The target is an HNH nuclease domain-containing protein from Burkholderiales.

Target sequence: MERGSGWMAKRERVALRHGYRCAACDRVLMPGAWECDHIVPREQGGSNAESNLQPLCKDPCHREKSAREAHQRAKG

Starting nanobody binder, numbered sequentially along the chain: QVQLVESGGGLVQAGGSLRLSCAASGFTFSTKSMYWYRQAPGKEREWVAAIYRVDDSTEYADSVKGRFTISRDNAKNTVYLQMNSLKPEDTAVYYCYVMNFRSYWGQGTQVTVSA

Here is the predicted structure of the unmutated complex.
Amino acid sequence: MERGSGWMAKRERVALRHGYRCAACDRVLMPGAWECDHIVPREQGGSNAESNLQPLCKDPCHREKSAREAHQRAKG
Amino acid sequence: QVQLVESGGGLVQAGGSLRLSCAASGFTFSTKSMYWYRQAPGKEREWVAAIYRVDDSTEYADSVKGRFTISRDNAKNTVYLQMNSLKPEDTAVYYCYVMNFRSYWGQGTQVTVSA
């Protein structure tokens, strides 16, 4: 996962192109309460490019996607 | 139930064109960003194009800029990918993607570009 000031700027650009709303549930992105989500997960070769990122609220949307991806890996 | 059904793939000679369609249902189409990805044999799935919910702005992978155009028709709940000047390296299964509470991928449509 990319970190630091470059990540913060990328994170804000991603939120902006999505109207500062969660891509999953459409709620407004609240400070400290959302994540940049990899559409194709890093473990499946997904890039850190903004085009592969979307904003998700931490709970429940990002948590549920992460759990589903972890479940898929365990099955196969 | 969210469904994404891609169509329009096929075999085409290099330099040719194809138009892919992704028919969507089961969600409020006009409020969602929509994406095209592709996956060539033995390679990772890679992003191709996006049309974003804000202003229907578009973005393209460097490898397809100037050749591919993403668009949408909200009345038909359909996203398109117009692919011009096709090259053998564009050969892949093309998938559309949407996030609606969870990730949804279509079944994919095969595009094969012969030399």

All structures and outcomes below are computational predictions, and none has been measured experimentally.

## Design 1: Y35W and N100L

In the starting binder, Y35 of CDR1 hydrogen-bonds to target H18 and rests against target I39, while N100 of CDR3 grazes target A24. With Y35W and N100L, the design is far inferior by the score, and the starting sequence remains the incumbent. No reliable binding mode is predicted. Tryptophan lacks the tyrosine hydroxyl and may be too bulky here, although the leucine could also contribute.

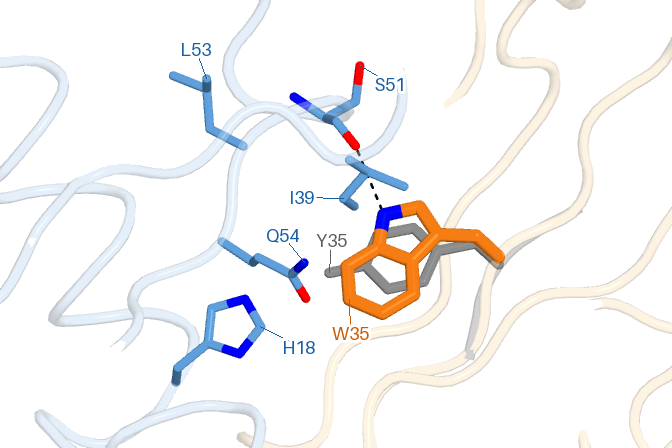
Y35W near target H18, I39 and Q54, with the old side chain gray, the new one orange and target residues blue. Dashes in these pictures mark polar contacts in a single prediction; some don't hold up in repeat predictions, and the text doesn't count them.

## Design 2: Y52S and N100Y

Y52S replaces a CDR2 tyrosine that both hydrogen-bonds to and lies against target R17, and N100Y alters the residue skirting target A24. The score places this design far below the incumbent. Binder S52 finds a hydrogen bond to the backbone of R17 but loses the packing, and binder Y100 remains peripheral. Removing an aromatic face from beside the arginine is the likelier cost.

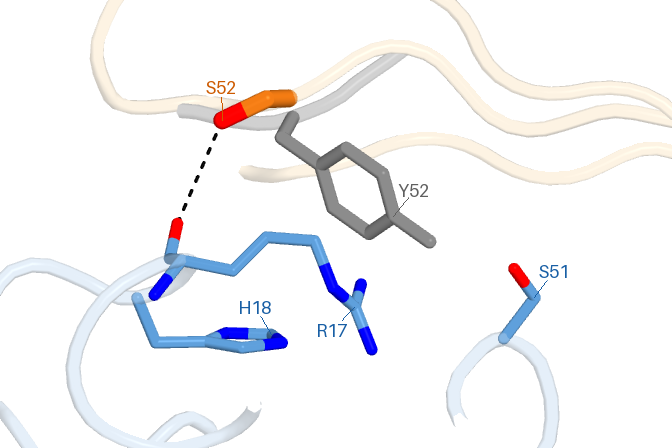
Y52S with target R17, H18 and S51.

## Design 3: S33T and E59D

Binder S33, in CDR1, only brushes target H18, whereas E59, in CDR2, forms a salt bridge with target R17. Together, S33T and E59D are superior by the score, and both enter the incumbent. T33 now packs against the histidine, plausibly through its added methyl group. The shorter D59 hardly reaches the arginine, but binder S57 gains a hydrogen bond to it, which may offset the lost bridge.

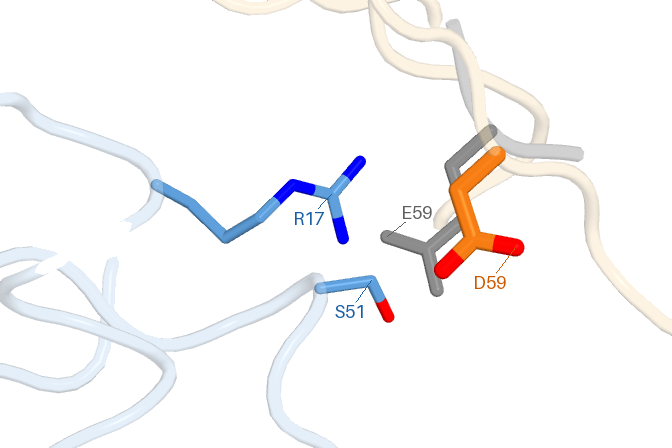
E59D with target R17 and S51.

## Design 4: R53G and M99Y

R53G removes a CDR2 side chain that leans on target H18 and pairs with target D26, close to the like-charged target R21. M99Y replaces a CDR3 methionine nestled among target A23, A24, Q54, L56 and K65. The result is far inferior by the score, and no dependable pose emerges. A rigid ring may not fit where methionine can bend, and glycine may also loosen CDR2.

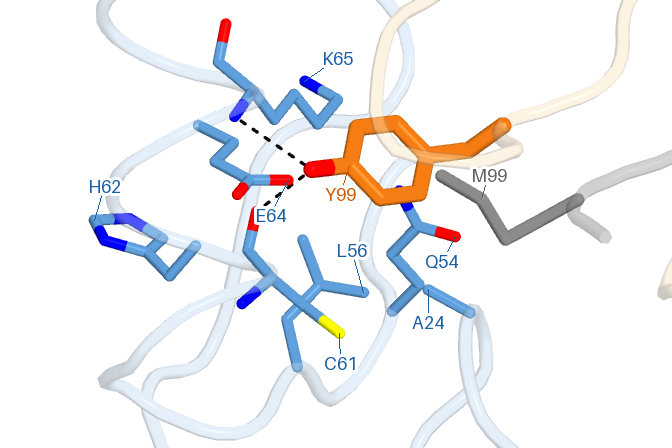
M99Y among target A24, Q54, L56 and K65.

## Design 5: Y35L and R53E

Y35L changes the binder tyrosine that contacts target H18 and I39, and R53E reverses the charge that pairs with target D26. By the score, the incumbent is superior by a wide margin. The variant docks differently, with binder E53 hydrogen-bonded to H18 and binder L35 only skimming target I39 and V40. Lost ring contacts or repulsion from the aspartate could each explain the shift.

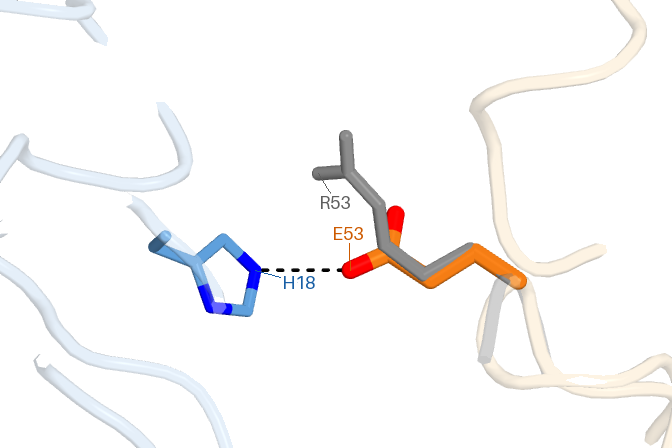
R53E beside target H18, with the old binder superposed on the new pose.

## Design 6: Y52G, Y97N and N100R

Binder Y52 now lies against target R17 and H18, Y97 of CDR3 covers target I39 and hydrogen-bonds to target Q54, and N100 grazes target A24. Substituting Y52G, Y97N and N100R gives a design far inferior by the score. Its placement on the target is uncertain. Losing two interface rings at once probably removes too much packing surface.

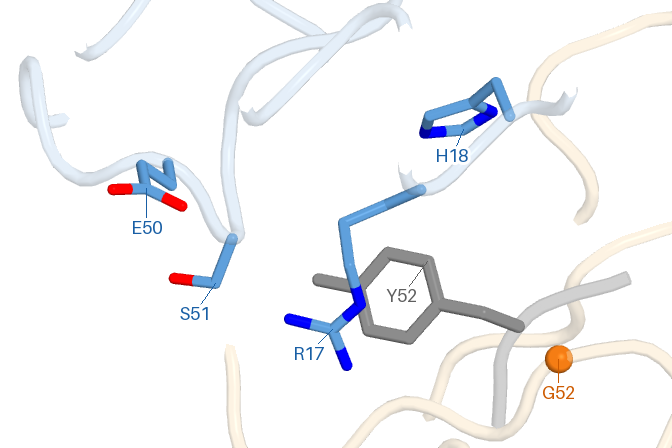
Y52G near target R17, H18 and S51, with the variant superposed on the earlier pose.

## Design 7: Y52D and V54L

Y52D and V54L alter two CDR2 residues that both press on target R17 and H18. This pair proves far inferior by the score. Binder D52 forms a salt bridge with R17, and binder L54 moves onto target G19, but binder T33 and S57 lose their contacts with H18 and R17, respectively. Charge pairing here apparently does not make up for the lost packing.

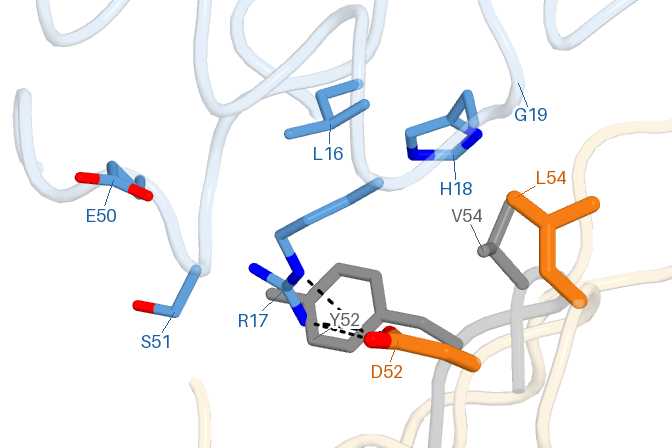
Y52D and V54L with target R17, H18 and G19.

## Design 8: T58L, D59L and Y97H

T58L and D59L replace CDR2 residues on the fringe of target R17, and Y97H replaces the tyrosine that engages target I39 and Q54. The design is much inferior by the score and yields no trustworthy pose. Histidine is shorter and less hydrophobic than tyrosine, so it may serve neither partner well. The leucines also remove polar groups, including a negative charge, from beside the arginine.

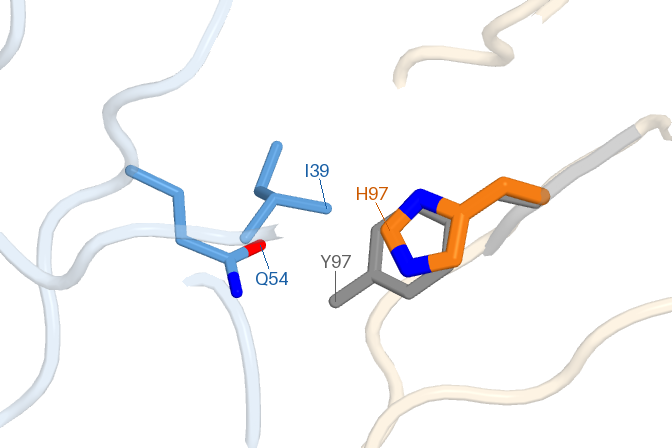
Y97H near target I39 and Q54, with the variant superposed on the earlier pose.

## Design 9: R53H, N100S and S103E

Binder R53 contacts target H18 and D26 while sitting near the positive target R21. In CDR3, N100 and S103 make only glancing contact with target A24 and K65, respectively. R53H, N100S and S103E together are superior by the score, and this design becomes the incumbent.

Binder E103 lies along K65 and forms a salt bridge with target R68, a good match for this basic helix. Binder H53 gives up the bridge to D26, and only grazes H18, but escapes the like-charge contact. Binder S100 stays marginal, and binder V54 leaves target R17. Better charge complementarity is a plausible explanation, though no substitution is isolated.

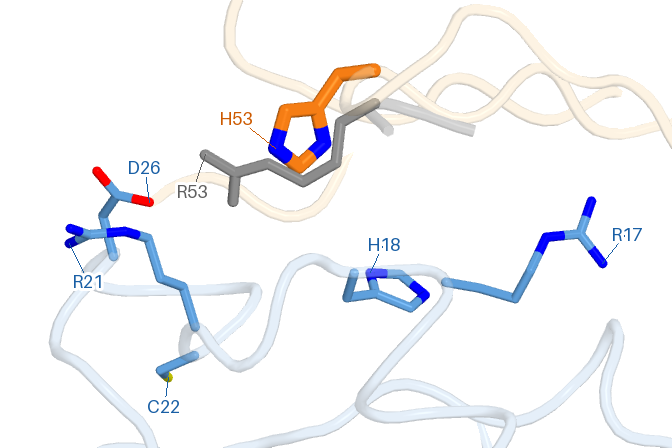
R53H with target H18, R21 and D26.

## Design 10: Y52S and F101Y

Y52S again removes the ring beside target R17 and H18, now alongside F101Y in CDR3, where phenylalanine sits on target C25 and makes a backbone hydrogen bond with target A24. The score rates the design far inferior. Binder Y101 preserves both contacts, while CDR1 and CDR2 rearrange. Binder S52 and T33 engage R17 and Y35 packs on H18, but V54 and S57 lose their hold on that helix. Serine, shared with design 2, is the stronger suspect.

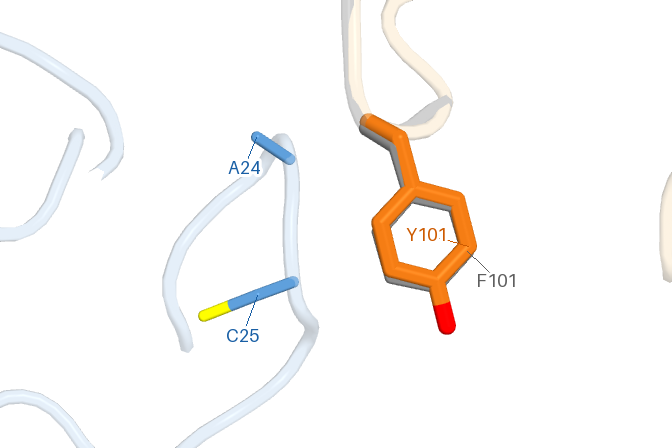
F101Y with target A24 and C25.

## Design 11: V54P and F101L

Binder V54 rests on target H18, and F101 contacts target A24 and C25. Combining V54P with F101L produces a design superior by the score, and both are carried forward. Binder P54 extends its packing from H18 to target G19, and L101 retains the backbone bond and the cysteine contact. Binder S57 no longer hydrogen-bonds to target R17. Proline may stiffen CDR2 in a suitable shape, and position 101 seems not to need a ring.

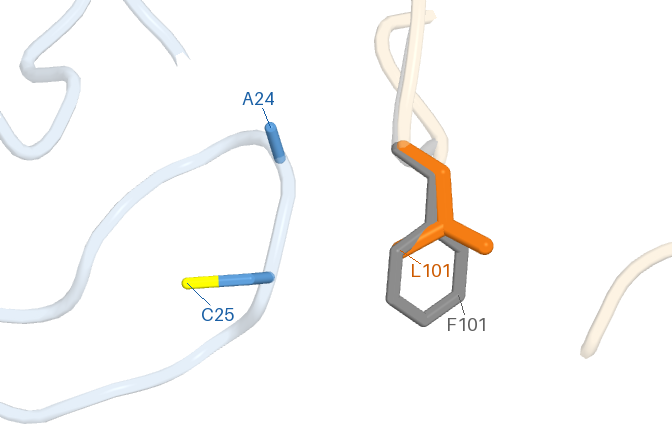
F101L with target A24 and C25.

## Design 12: K32G, Y35R and L101I

In CDR1, K32 hydrogen-bonds to the backbone of target A23 and Y35 packs against target I39, while L101 of CDR3 holds target A24 and C25. With K32G, Y35R and L101I, the design falls far below the incumbent by the score. The prediction settles on no clear pose. Arginine places a charge beside a hydrophobic residue, glycine removes the lysine side chain, and isoleucine branches close to a bonded backbone, so any of them could be responsible.

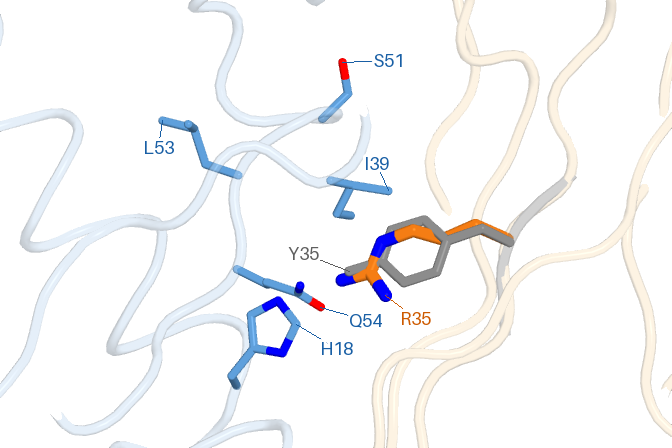
Y35R near target H18, I39 and Q54, with the variant superposed on the earlier pose.

## Design 13: S100R and R102Q

S100R changes the CDR3 residue at the edge of target A24, and R102Q replaces an arginine that packs against target R68 despite their shared charge. The design is inferior by the score. Binder R100 remains marginal and Q102 scarcely touches R68, although binder K32 gains a salt bridge with target D26. The packing between the two arginines may be worth more than their repulsion costs.

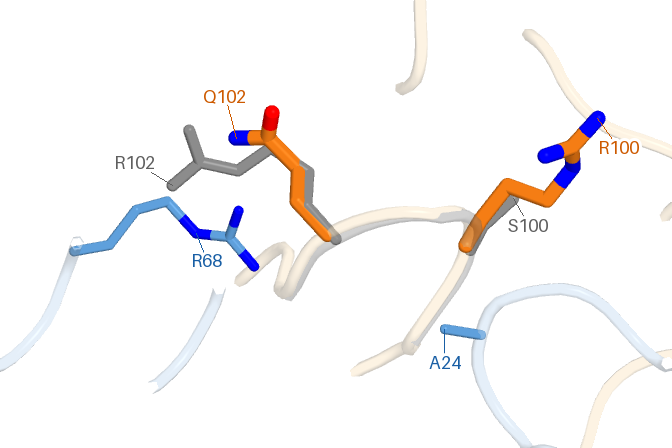
S100R and R102Q with target A24 and R68.

## Design 14: P54T and E103Y

Binder P54 covers target H18 and G19, and E103 lies along target K65 while pairing with target R68. After P54T and E103Y, the incumbent remains superior by the score. Binder T54 keeps H18 and bonds to the backbone of target R17, and Y103 spreads over target K65, R68 and E69. Binder W47, Y52 and S57 also gain contacts, while T33 loses H18. These additions apparently do not compensate for giving up the salt bridge and the proline.

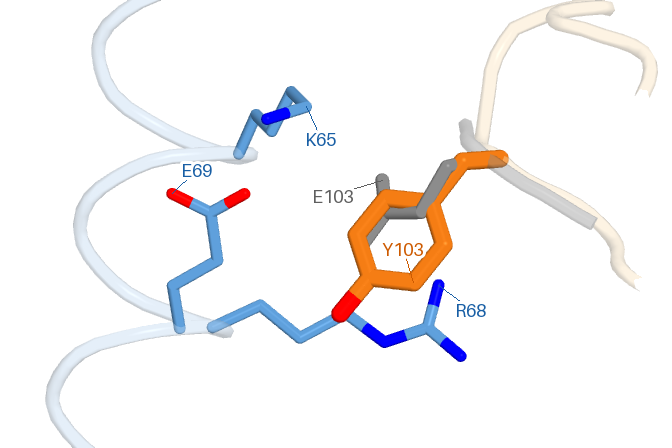
E103Y with target K65, R68 and E69.

## Design 15: Y52N and S57A

Y52N replaces the binder tyrosine that hydrogen-bonds to target R17 and packs on both it and target H18. S57A trims a CDR2 serine that grazes the same arginine. By the score, the design is far inferior. Binder N52 hardly reaches R17, and A57 makes no lasting contact. Binder K32, T33 and P54 also lose contacts, suggesting that the tyrosine helps seat both CDR1 and CDR2.

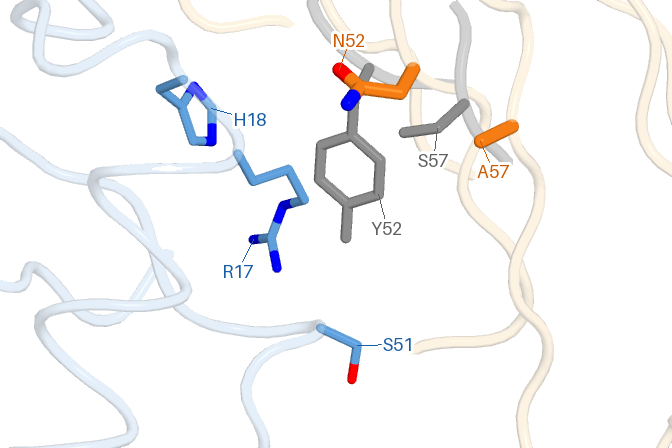
Y52N and S57A with target R17, H18 and S51.

## Design 16: Y97V and R102E

Binder Y97 spans target I39 and Q54, and R102 lies against target R68. The combination of Y97V and R102E is far inferior by the score, with no credible pose. Glutamate could in principle pair with the arginine, but valine is short and has no hydrogen-bonding side chain to offer the glutamine, which may matter more.

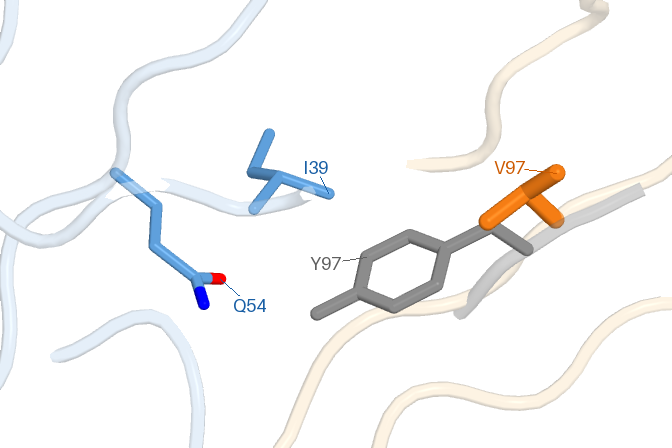
Y97V near target I39 and Q54.

## Design 17: Y97L and R102Y

Y97L and R102Y place different side chains at the same binder positions, replacing the contacts with target I39, Q54 and R68. The score again finds the design far inferior, and the complex is poorly defined. Leucine keeps hydrophobic character without the ring or hydroxyl. Every design lacking binder Y97 has lost a reliable pose, which implicates that tyrosine even though it is never changed alone.

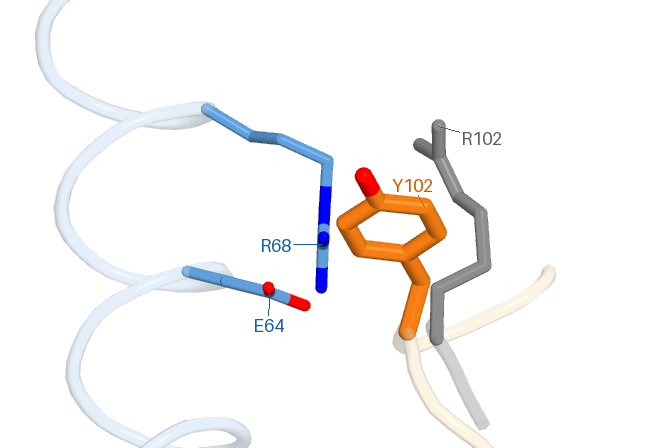
R102Y near target E64 and R68, with the variant superposed on the earlier pose.

## Design 18: Y52R, H53R and L101N

Binder Y52 engages target R17 and H18, H53 brushes both, and L101 contacts target A24 and C25. With Y52R, H53R and L101N, the design is inferior by the score. Binder R52 still packs on R17, though with like charges close together, and R53 only grazes it. Binder N101 loses both the backbone bond and the cysteine packing, while T33 and P54 slip off target H18 and G19, respectively. Looser contact across all three loops is the probable cause.

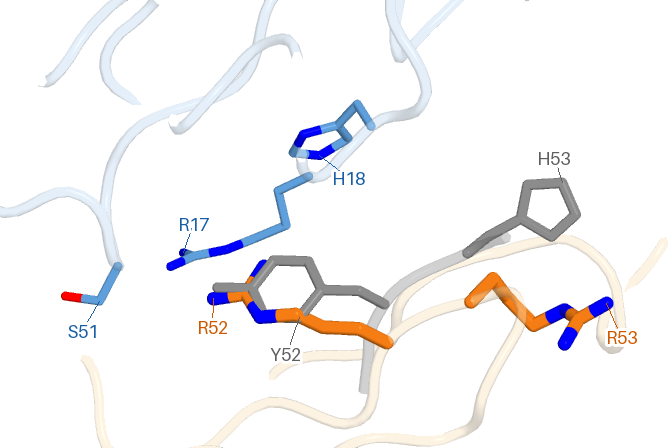
Y52R and H53R with target R17, H18 and S51.

## The final design and the target's preferences

Design 11 is the best overall, carrying S33T, R53H, V54P, E59D, N100S, F101L and S103E. It is far superior to the starting binder by the score, and its interface is predicted with confidence.

Final sequence: QVQLVESGGGLVQAGGSLRLSCAASGFTFSTKTMYWYRQAPGKEREWVAAIYHPDDSTDYADSVKGRFTISRDNAKNTVYLQMNSLKPEDTAVYYCYVMSLREYWGQGTQVTVSA

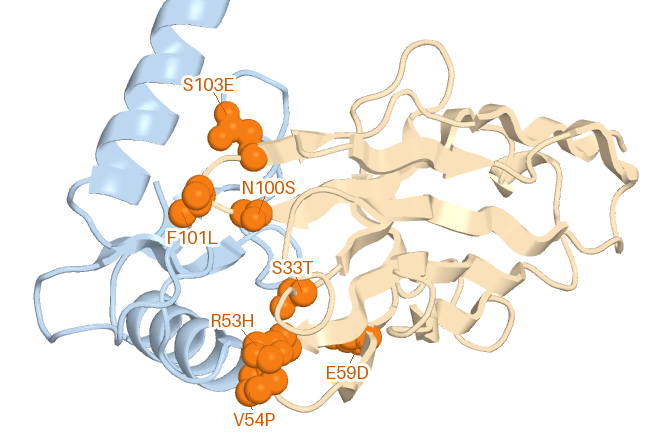
The final complex, with the target pale blue, the binder pale orange and side chains that differ from the start as orange spheres.

Because substitutions always come in groups, preferences at single positions are inferences. The predictions favor keeping tyrosine at binder positions 35, 52 and 97. Y35 and Y97 cover target I39, with Y97 also bonding to target Q54, and Y52 lies against target R17 and H18. The unvaried binder framework residues Y37 and W105 add packing on target I39 and V40.

Around target R17 to G19, the predictions favor compact packing from binder T33 and P54, histidine over arginine at position 53, and an acidic residue at 59, where aspartate bridges to R17 in the final complex. In CDR3, they favor the flexible M99, a leucine at 101 that preserves the backbone bond to target A24, and R102 with E103 against target R68. Binder position 100 contributes little direct contact.

The changes to avoid are replacing any of the three tyrosines at 35, 52 and 97 and, less certainly, placing a ring at 99 or a small polar residue at 101. A new hydrogen bond or salt bridge does not reliably improve predicted binding when it comes at the expense of aromatic packing.